# Tuning a nanobody against a LytTR-type domain protein

The surface this nanobody covers is pieced together from helices, strands and loops, with aromatic and aliphatic patches lying beside a glutamate-rich stretch. It belongs to an HTH LytTR-type domain-containing protein from Eubacteriales.

Target sequence: MRYSNYTKQEILEKTREAIHMFIRKQVRPFAELLDDNFVWIGDFEPLYMKGIPAFLESVKEEIQEQPVDITEEEYALLSHESHIWITYGRFTATALGLSSRIHFTFVWRQNGNALRLLHANANHAKKMPYENAQSKIFENCNQTDHMLYPADSSKLTIRNLSGSIHYLLTDEILFMKANNKICEIVTQNGIVSCRMTLTELENFPFIRIHKSYLVNKAYIREICRYTAVLSNGIQLPIGKKWYMDLKKCLKERGE

Starting nanobody: DVQLVESGGGLVQAGGSLRVSCAASGRTSNIYAMGWFRQAPGKEREFVAAISWDGRSTYYADSVKGRFTISRDSAKNTVYLQMNSLKPEDTAVYYCAATQYIFLRTGRYQEGYSYWGQGTQVTVSS

Predicted structure:
Amino acid sequence: MRYSNYTKQEILEKTREAIHMFIRKQVRPFAELLDDNFVWIGDFEPLYMKGIPAFLESVKEEIQEQPVDITEEEYALLSHESHIWITYGRFTATALGLSSRIHFTFVWRQNGNALRLLHANANHAKKMPYENAQSKIFENCNQTDHMLYPADSSKLTIRNLSGSIHYLLTDEILFMKANNKICEIVTQNGIVSCRMTLTELENFPFIRIHKSYLVNKAYIREICRYTAVLSNGIQLPIGKKWYMDLKKCLKERGE
Amino acid sequence: DVQLVESGGGLVQAGGSLRVSCAASGRTSNIYAMGWFRQAPGKEREFVAAISWDGRSTYYADSVKGRFTISRDSAKNTVYLQMNSLKPEDTAVYYCAATQYIFLRTGRYQEGYSYWGQGTQVTVSS
Repeated sequence: MRYSNYTKQEILEKTREAIHMFIRKQVRPFAELLDDNFVWIGDFEPLYMKGIPAFLESVKEEIQEQPVDITEEEYALLSHESHIWITYGRFTATALGLSSRIHFTFVWRQNGNALRLLHANANHAKKMPYENAQSKIFENCNQTDHMLYPADSSKLTIRNLSGSIHYLLTDEILFMKANNKICEIVTQNGIVSCRMTLTELENFPFIRIHKSYLVNKAYIREICRYTAVLSNGIQLPIGKKWYMDLKKCLKERGE
Repeated sequence: DVQLVESGGGLVQAGGSLRVSCAASGRTSNIYAMGWFRQAPGKEREFVAAISWDGRSTYYADSVKGRFTISRDSAKNTVYLQMNSLKPEDTAVYYCAATQYIFLRTGRYQEGYSYWGQGTQVTVSS
């Protein structure tokens, strides 16, 4: 007995149709394409969906969004192995004067004569965090002549609460906030939560300003009485103990 | 760059109402949607509500449906959260957030939001 095979053109057409159903919020037609064992993986931690019901719950609110334009479509067949086809590609979505570039990988499985989407991985194509050269960082309060040039941007390796490993650049991190035994690392692109202490993370260029806060010196715009104002406008409290040390340090640097 | 400033938090008795506001400034053309999140003491930050920048779509957490209403004033670049029938469980710091990403899978995930306010305290006394 032989299964019907799909041509390369047919698989790519199916892939394009699925992309258009998904992006244009045609949730019901899209869901009919899904394998019972469907897995969706997206940009960030909560976009890790196993099964059709979990996926449908994750997108129910998007049904009411306005349609988007889809341009710059590039789709290709990566491999065909028995009943499995793997396609990949990218496209640009445009709405409300905004554009998002999306990269994806689809895994299709043939069950009998039906072709079902078994897995989809998709994410926004974002700029590399290192695009701008880093040449200077504010010096520590205990400045010496050998520290006239800041160290190169270093990686901070963080295991988040779900067990994933994050390799963060110090330049990405604005500040860190302790809450009980959990540390929230606030970056330009979001928050990474971990089970580390501020003491374990207290290293150049991060300075302690409060029992609950570490701040990246490079992002301090202004120091007011017991308040640090960051370059993005966020205001963080400075503890009385740390305020006196920080004020002394800034005075000595100004000399 | 988009700056978000919340206002309107405070103390209210259970069963009462409160309206919080979030004013957006800067490059507001970078906004696809705005939302509200909240964090109670000892709890993780959770989704409350979201609205698309054109105002056509609104989204609510199950815990607030029927009690809270999100709306937008396009002339002032301001999003409002009208909170009615408040409960002690609604006590939290409420954060305003905004995103530029068109394919925000759901408005309920804080990881999809790029711009954040400093938060405003809402306290509901029993």

Nothing here is measured in a lab: every structure is predicted, and each effect is judged from the modelled interface. Numbering runs sequentially along each chain, without an antibody scheme. Each trial changes one binder residue and is compared with the parent sequence, the best design up to that point.

## Trial 1: Y101K

The binder's Tyr101, in CDR3, rests against the target's His124 and Lys126. All told, the Y101K variant is predicted to bind more weakly. Lysine loses those contacts and only grazes target Ser100. It probably misses the ring's broad surface, and its charge may sit poorly near Lys126.

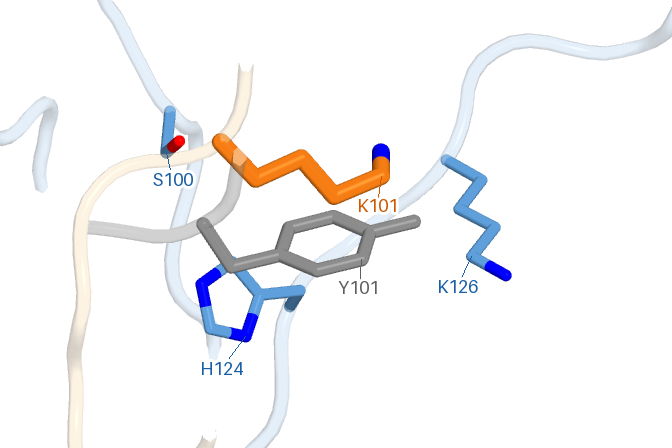
Y101K by target Ser100, His124 and Lys126, with the old side chain gray, the new one orange and target residues blue. Throughout, dashed lines are the polar contacts of just the one model drawn; some don't hold up in repeat predictions, and the text doesn't count them.

## Trial 2: S57L

Ser57, in CDR2, brushes the target's Gln64 and Glu65. In the model, S57L neither helps nor hurts binding, so serine stays. Leucine leans more fully on both residues, but a greasy side chain may gain little from such polar neighbors.

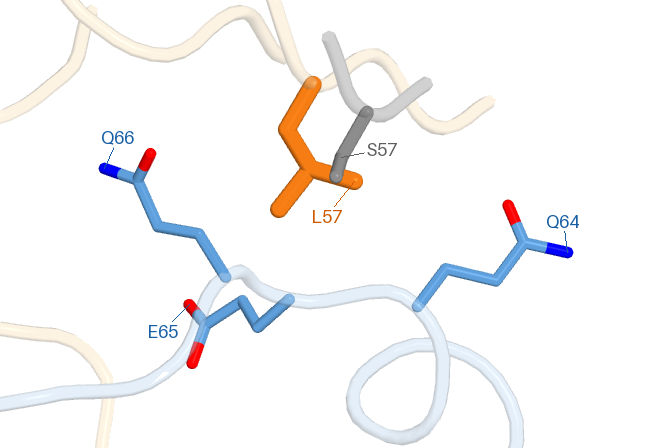
S57L beside target Gln64, Glu65 and Gln66.

## Trial 3: R108K

Arg108, in CDR3, forms a salt bridge with the target's Glu61. Calculations indicate that R108K is neutral toward complex formation, and the parent is kept. Lysine makes the same bridge, suggesting that either positive side chain will serve.

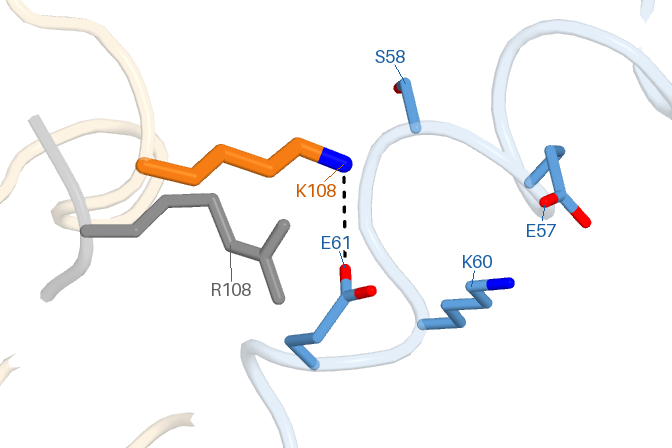
R108K with target Glu57, Ser58, Lys60 and Glu61.

## Trial 4: S57N

This change puts an amide in place of Ser57, which lightly touches target Gln64 and Glu65. With S57N, the predicted complex holds about as well as before. Asparagine settles against Glu65 without gaining a hydrogen bond, apparently too little to matter. Serine remains.

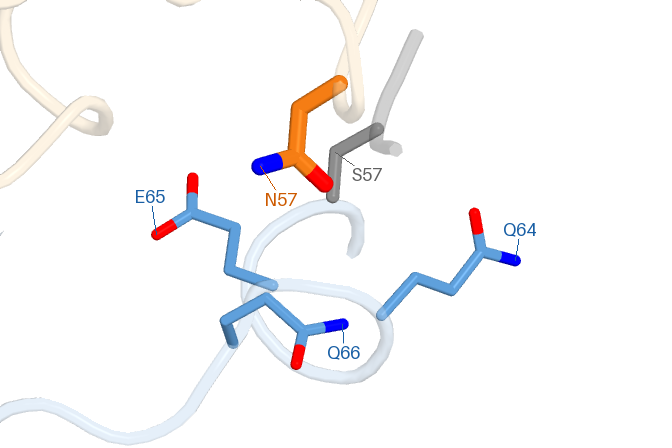
S57N near target Gln64, Glu65 and Gln66.

## Trial 5: F103N

Phe103, in CDR3, has no consistent contact with the target in the parent. Overall, the F103N variant is expected to bind far more weakly. The model can no longer place the nanobody with confidence. Direct contacts do not explain this, though the ring may help shape the loop.

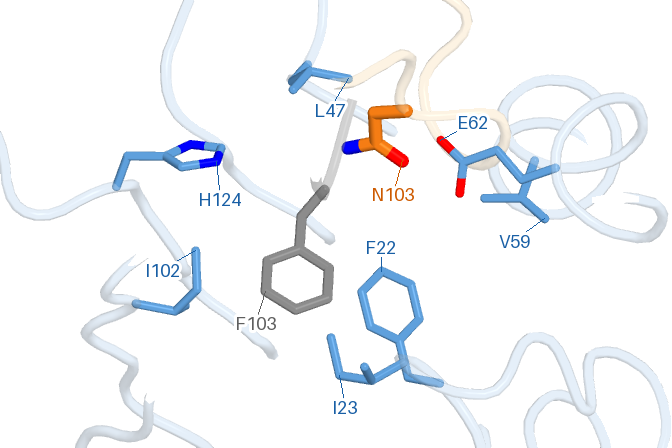
F103N laid onto the parent's pose, near target Phe22, Ile23, Val59 and Glu62.

## Trial 6: I31A

Ile31, in CDR1, just reaches the target's Leu98. When modelled, I31A hurts binding. Alanine still grazes Leu98, but elsewhere binder Ile102 stops packing against target Ser100, and binder Tyr109 leaves target Phe44. Isoleucine's bulk may help support CDR3.

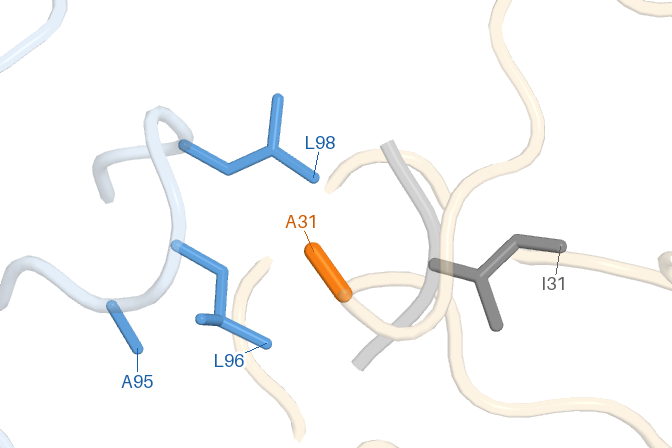
I31A next to target Ala95, Leu96 and Leu98.

## Trial 7: E111M

Glu111, in CDR3, lies against the target's Phe44. The calculations indicate that E111M strongly disfavors complex formation. No reliable binding arrangement emerges, so there are no new contacts to inspect. Methionine might seem a natural partner for an aromatic ring, but this position may need a polar tip.

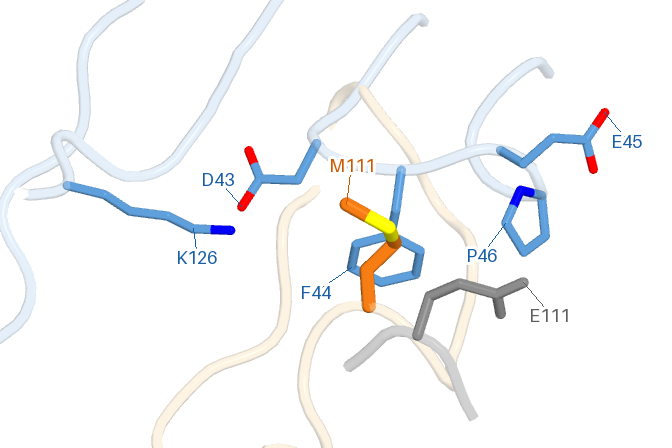
E111M laid onto the parent's pose, by target Asp43, Phe44, Glu45 and Pro46.

## Trial 8: E111Q

Here Glu111, the neighbor of target Phe44, trades its acid for an amide. Owing to E111Q, the predicted complex strengthens, and this variant becomes the parent sequence. Glutamine keeps the Phe44 contact. It likely benefits from retaining glutamate's shape and polarity while shedding a negative charge near the target's Asp43 and Glu45.

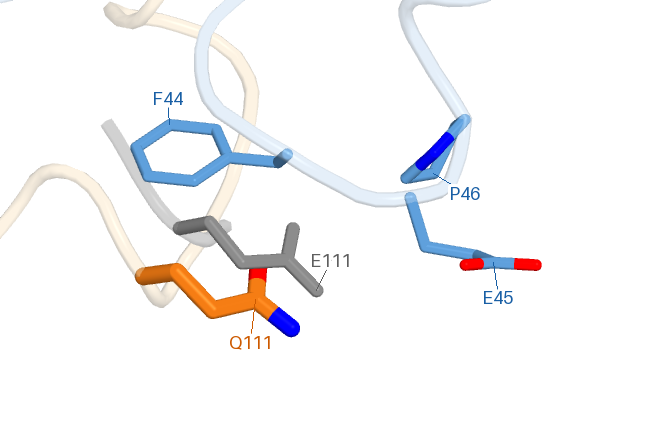
E111Q by target Phe44, Glu45 and Pro46.

## Trial 9: R105F

Arg105, in CDR3, lies among the target's Phe22, Trp40, Phe55 and Val59, with a hydrogen bond to Ser58 and a salt bridge to Glu62. All told, the R105F variant is predicted to bind more strongly, so it joins E111Q in the parent.

Phenylalanine nestles against target Phe22, Lys25, Val59 and Glu62, and its backbone hydrogen-bonds to Glu62. In CDR2, binder Thr58 gains a backbone hydrogen bond to target Gln64, while Tyr59 moves from target Glu65 to Glu61 and Glu62. A ring probably suits this largely hydrophobic spot better than a charge does, even at the cost of the salt bridge.

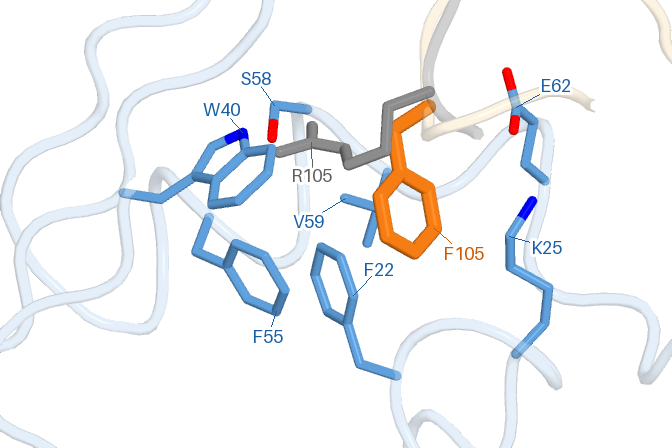
R105F among target Phe22, Lys25, Trp40, Phe55, Ser58, Val59 and Glu62.

## Trial 10: I102L

The binder's Ile102, in CDR3, sits against target Ala93, Thr94, Ala95 and Ser100, with backbone hydrogen bonds to Ser100 and His124. In the prediction, I102L hurts binding badly. Leucine keeps all of this and also reaches target Val68 and Leu98, yet binder Thr58 and Phe103 lose their backbone bonds to target Gln64 and Lys25. Its different branching may nudge the loops out of place.

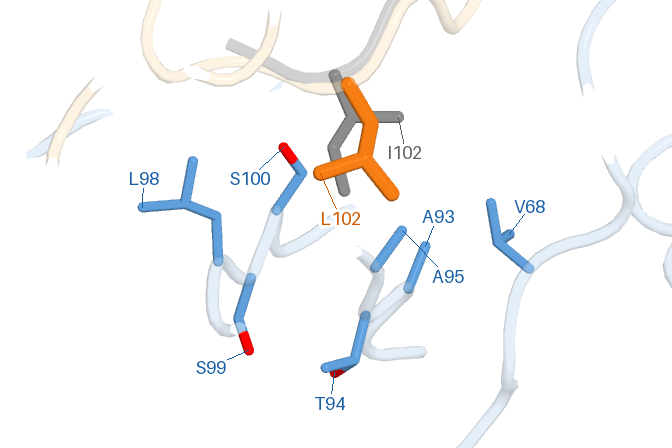
I102L against target Val68, Ala93, Thr94, Ala95, Leu98 and Ser100.

## Trial 11: T106K

Thr106, in CDR3, touches the target's Asp43 and Phe44, and its backbone bonds to Glu62. By calculation, T106K strongly disfavors complex formation. Lysine adds a salt bridge to Asp43 and a hydrogen bond to target His124, but binder Leu104 loses its hold on target Phe22, Ala122 and Asn123. The long side chain appears to displace a more valuable neighbor.

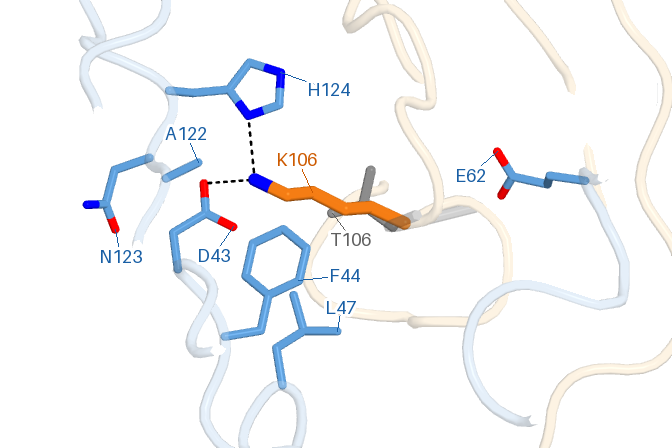
T106K among target Asp43, Phe44, Leu47, Glu62 and His124.

## Trial 12: F103D

In the current parent, Phe103 rests on the target's Glu62 and makes a backbone hydrogen bond to Lys25. Owing to F103D, the modelled complex weakens sharply, and the nanobody's placement becomes uncertain. As with asparagine, a small polar residue seems unable to replace the ring, and a negative charge near Glu62 may add to the trouble.

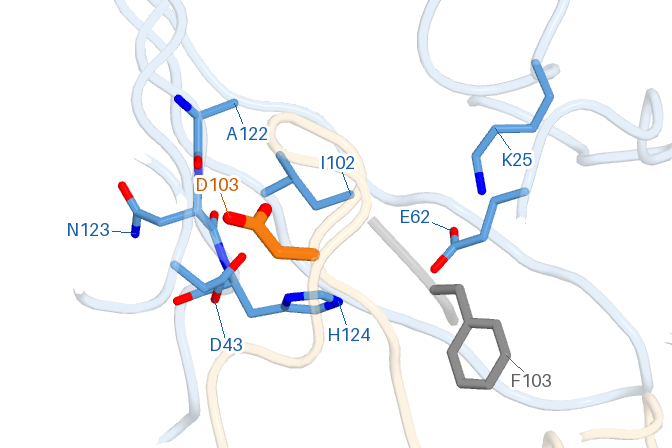
F103D laid onto the parent's pose, near target Lys25, Asp43, Glu62 and His124.

## Trial 13: R56Y

Arg56, in CDR2, now only skims the target's Gln64. On balance, the R56Y variant is expected to bind no differently, and arginine is retained. Tyrosine's contact with Gln64 is just as faint, so this side chain probably contributes little.

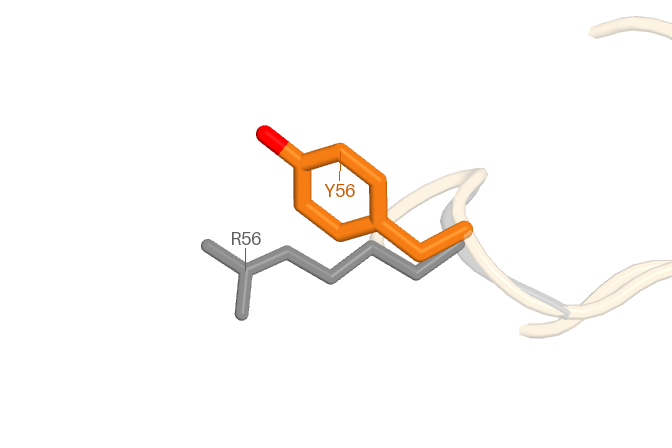
R56Y with the parent laid onto the variant's pose, and no target residue close enough to draw.

## Trial 14: Y32I

Tyr32, in CDR1, leans on the target's Leu96. Modelling finds that Y32I hurts binding severely. Isoleucine meets target Leu98 instead, and binder Thr58, Thr106 and Tyr109 lose contacts with target Gln64, Asp43 and Phe44, respectively. The ring's reach to Leu96 may help seat the whole nanobody.

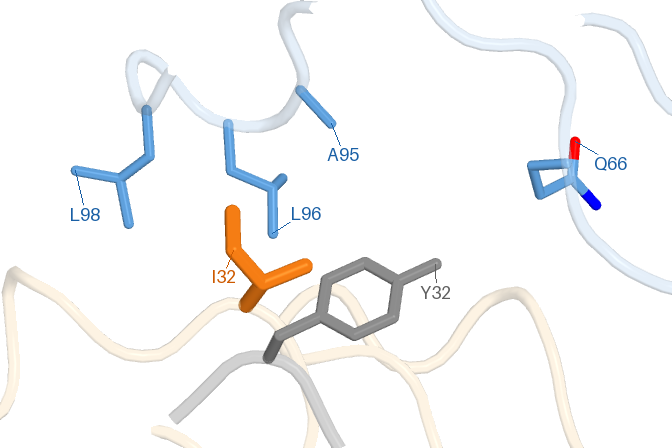
Y32I near target Gln66, Ala95, Leu96 and Leu98.

## Trial 15: S57I

Ser57 now lightly touches the target's Gln64 and Gln66. The calculations indicate that S57I strongly disfavors complex formation. Isoleucine presses on target Glu65 and Gln66, while binder Thr58 loses its bond to Gln64 and Tyr59 leaves target Glu62. Since leucine and asparagine were tolerated, branching next to the backbone may be the problem, although those trials used an earlier parent.

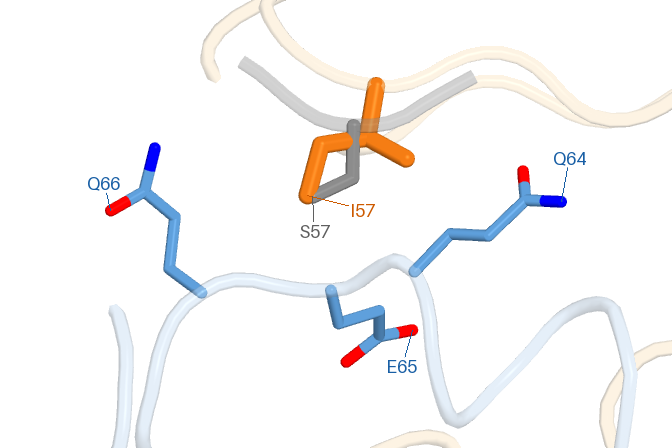
S57I alongside target Gln64, Glu65 and Gln66.

## Trial 16: T58S

Thr58, in CDR2, makes a backbone hydrogen bond to the target's Gln64. In the model, T58S hurts binding. Serine keeps no stable contact with the target. Because the lost bond involves the backbone, threonine's methyl group probably acts indirectly, by steadying the local conformation.

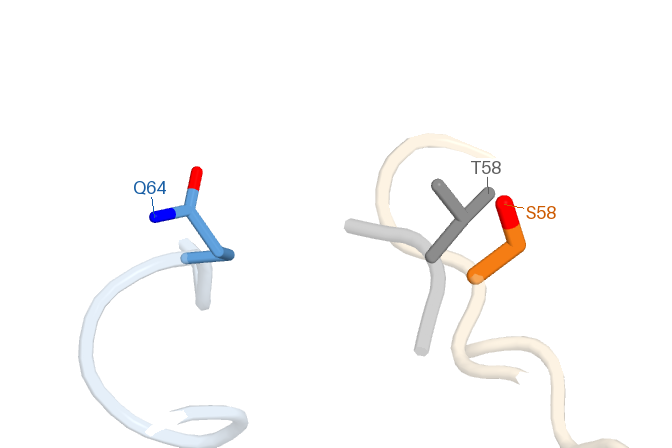
T58S beside target Gln64.

## The final design

The best design carries E111Q and R105F. Its interface is modelled with confidence, and it is predicted to bind far better than the starting nanobody.

Final sequence: DVQLVESGGGLVQAGGSLRVSCAASGRTSNIYAMGWFRQAPGKEREFVAAISWDGRSTYYADSVKGRFTISRDSAKNTVYLQMNSLKPEDTAVYYCAATQYIFLFTGRYQQGYSYWGQGTQVTVSS

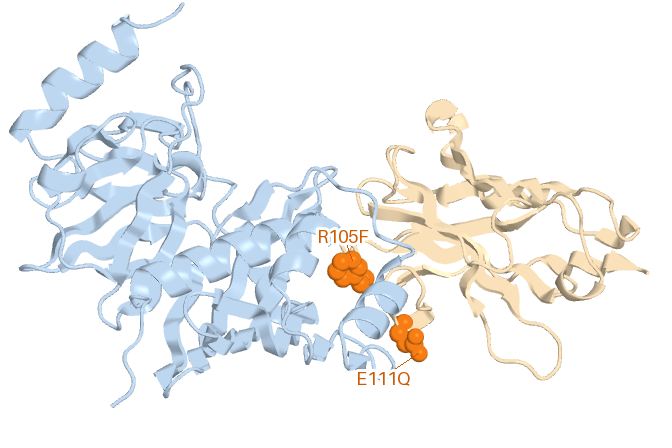
The final complex, with the target pale blue, the binder pale orange and the side chains that differ from the start as orange spheres.

## What this target wants

The predictions favor an interface carried mainly by the binder's CDR3. They prefer tyrosine at 101 against target His124 and Lys126, isoleucine at 102 against target Ala93 through Ala95, and phenylalanine at 103. Phenylalanine also suits 105, beside target Phe22 and Val59. Compact threonine at 106 seems to leave room for binder Leu104 to pack. Arginine or lysine at 108 pairs with target Glu61, and neutral, polar glutamine at 111 suits target Phe44.

Outside CDR3, the models favor keeping the binder's Ile31, Tyr32 against target Leu96, and Thr58 bonded to target Gln64. Position 56 accepts arginine or tyrosine.

The predictions argue against small polar residues at 103, lysine at 101 or 106, methionine at 111, leucine at 102 and isoleucine at 32 or 57. They also warn against chasing local contacts: several changes that add them disturb packing or backbone hydrogen bonds elsewhere, and the modelled complex ends up much weaker.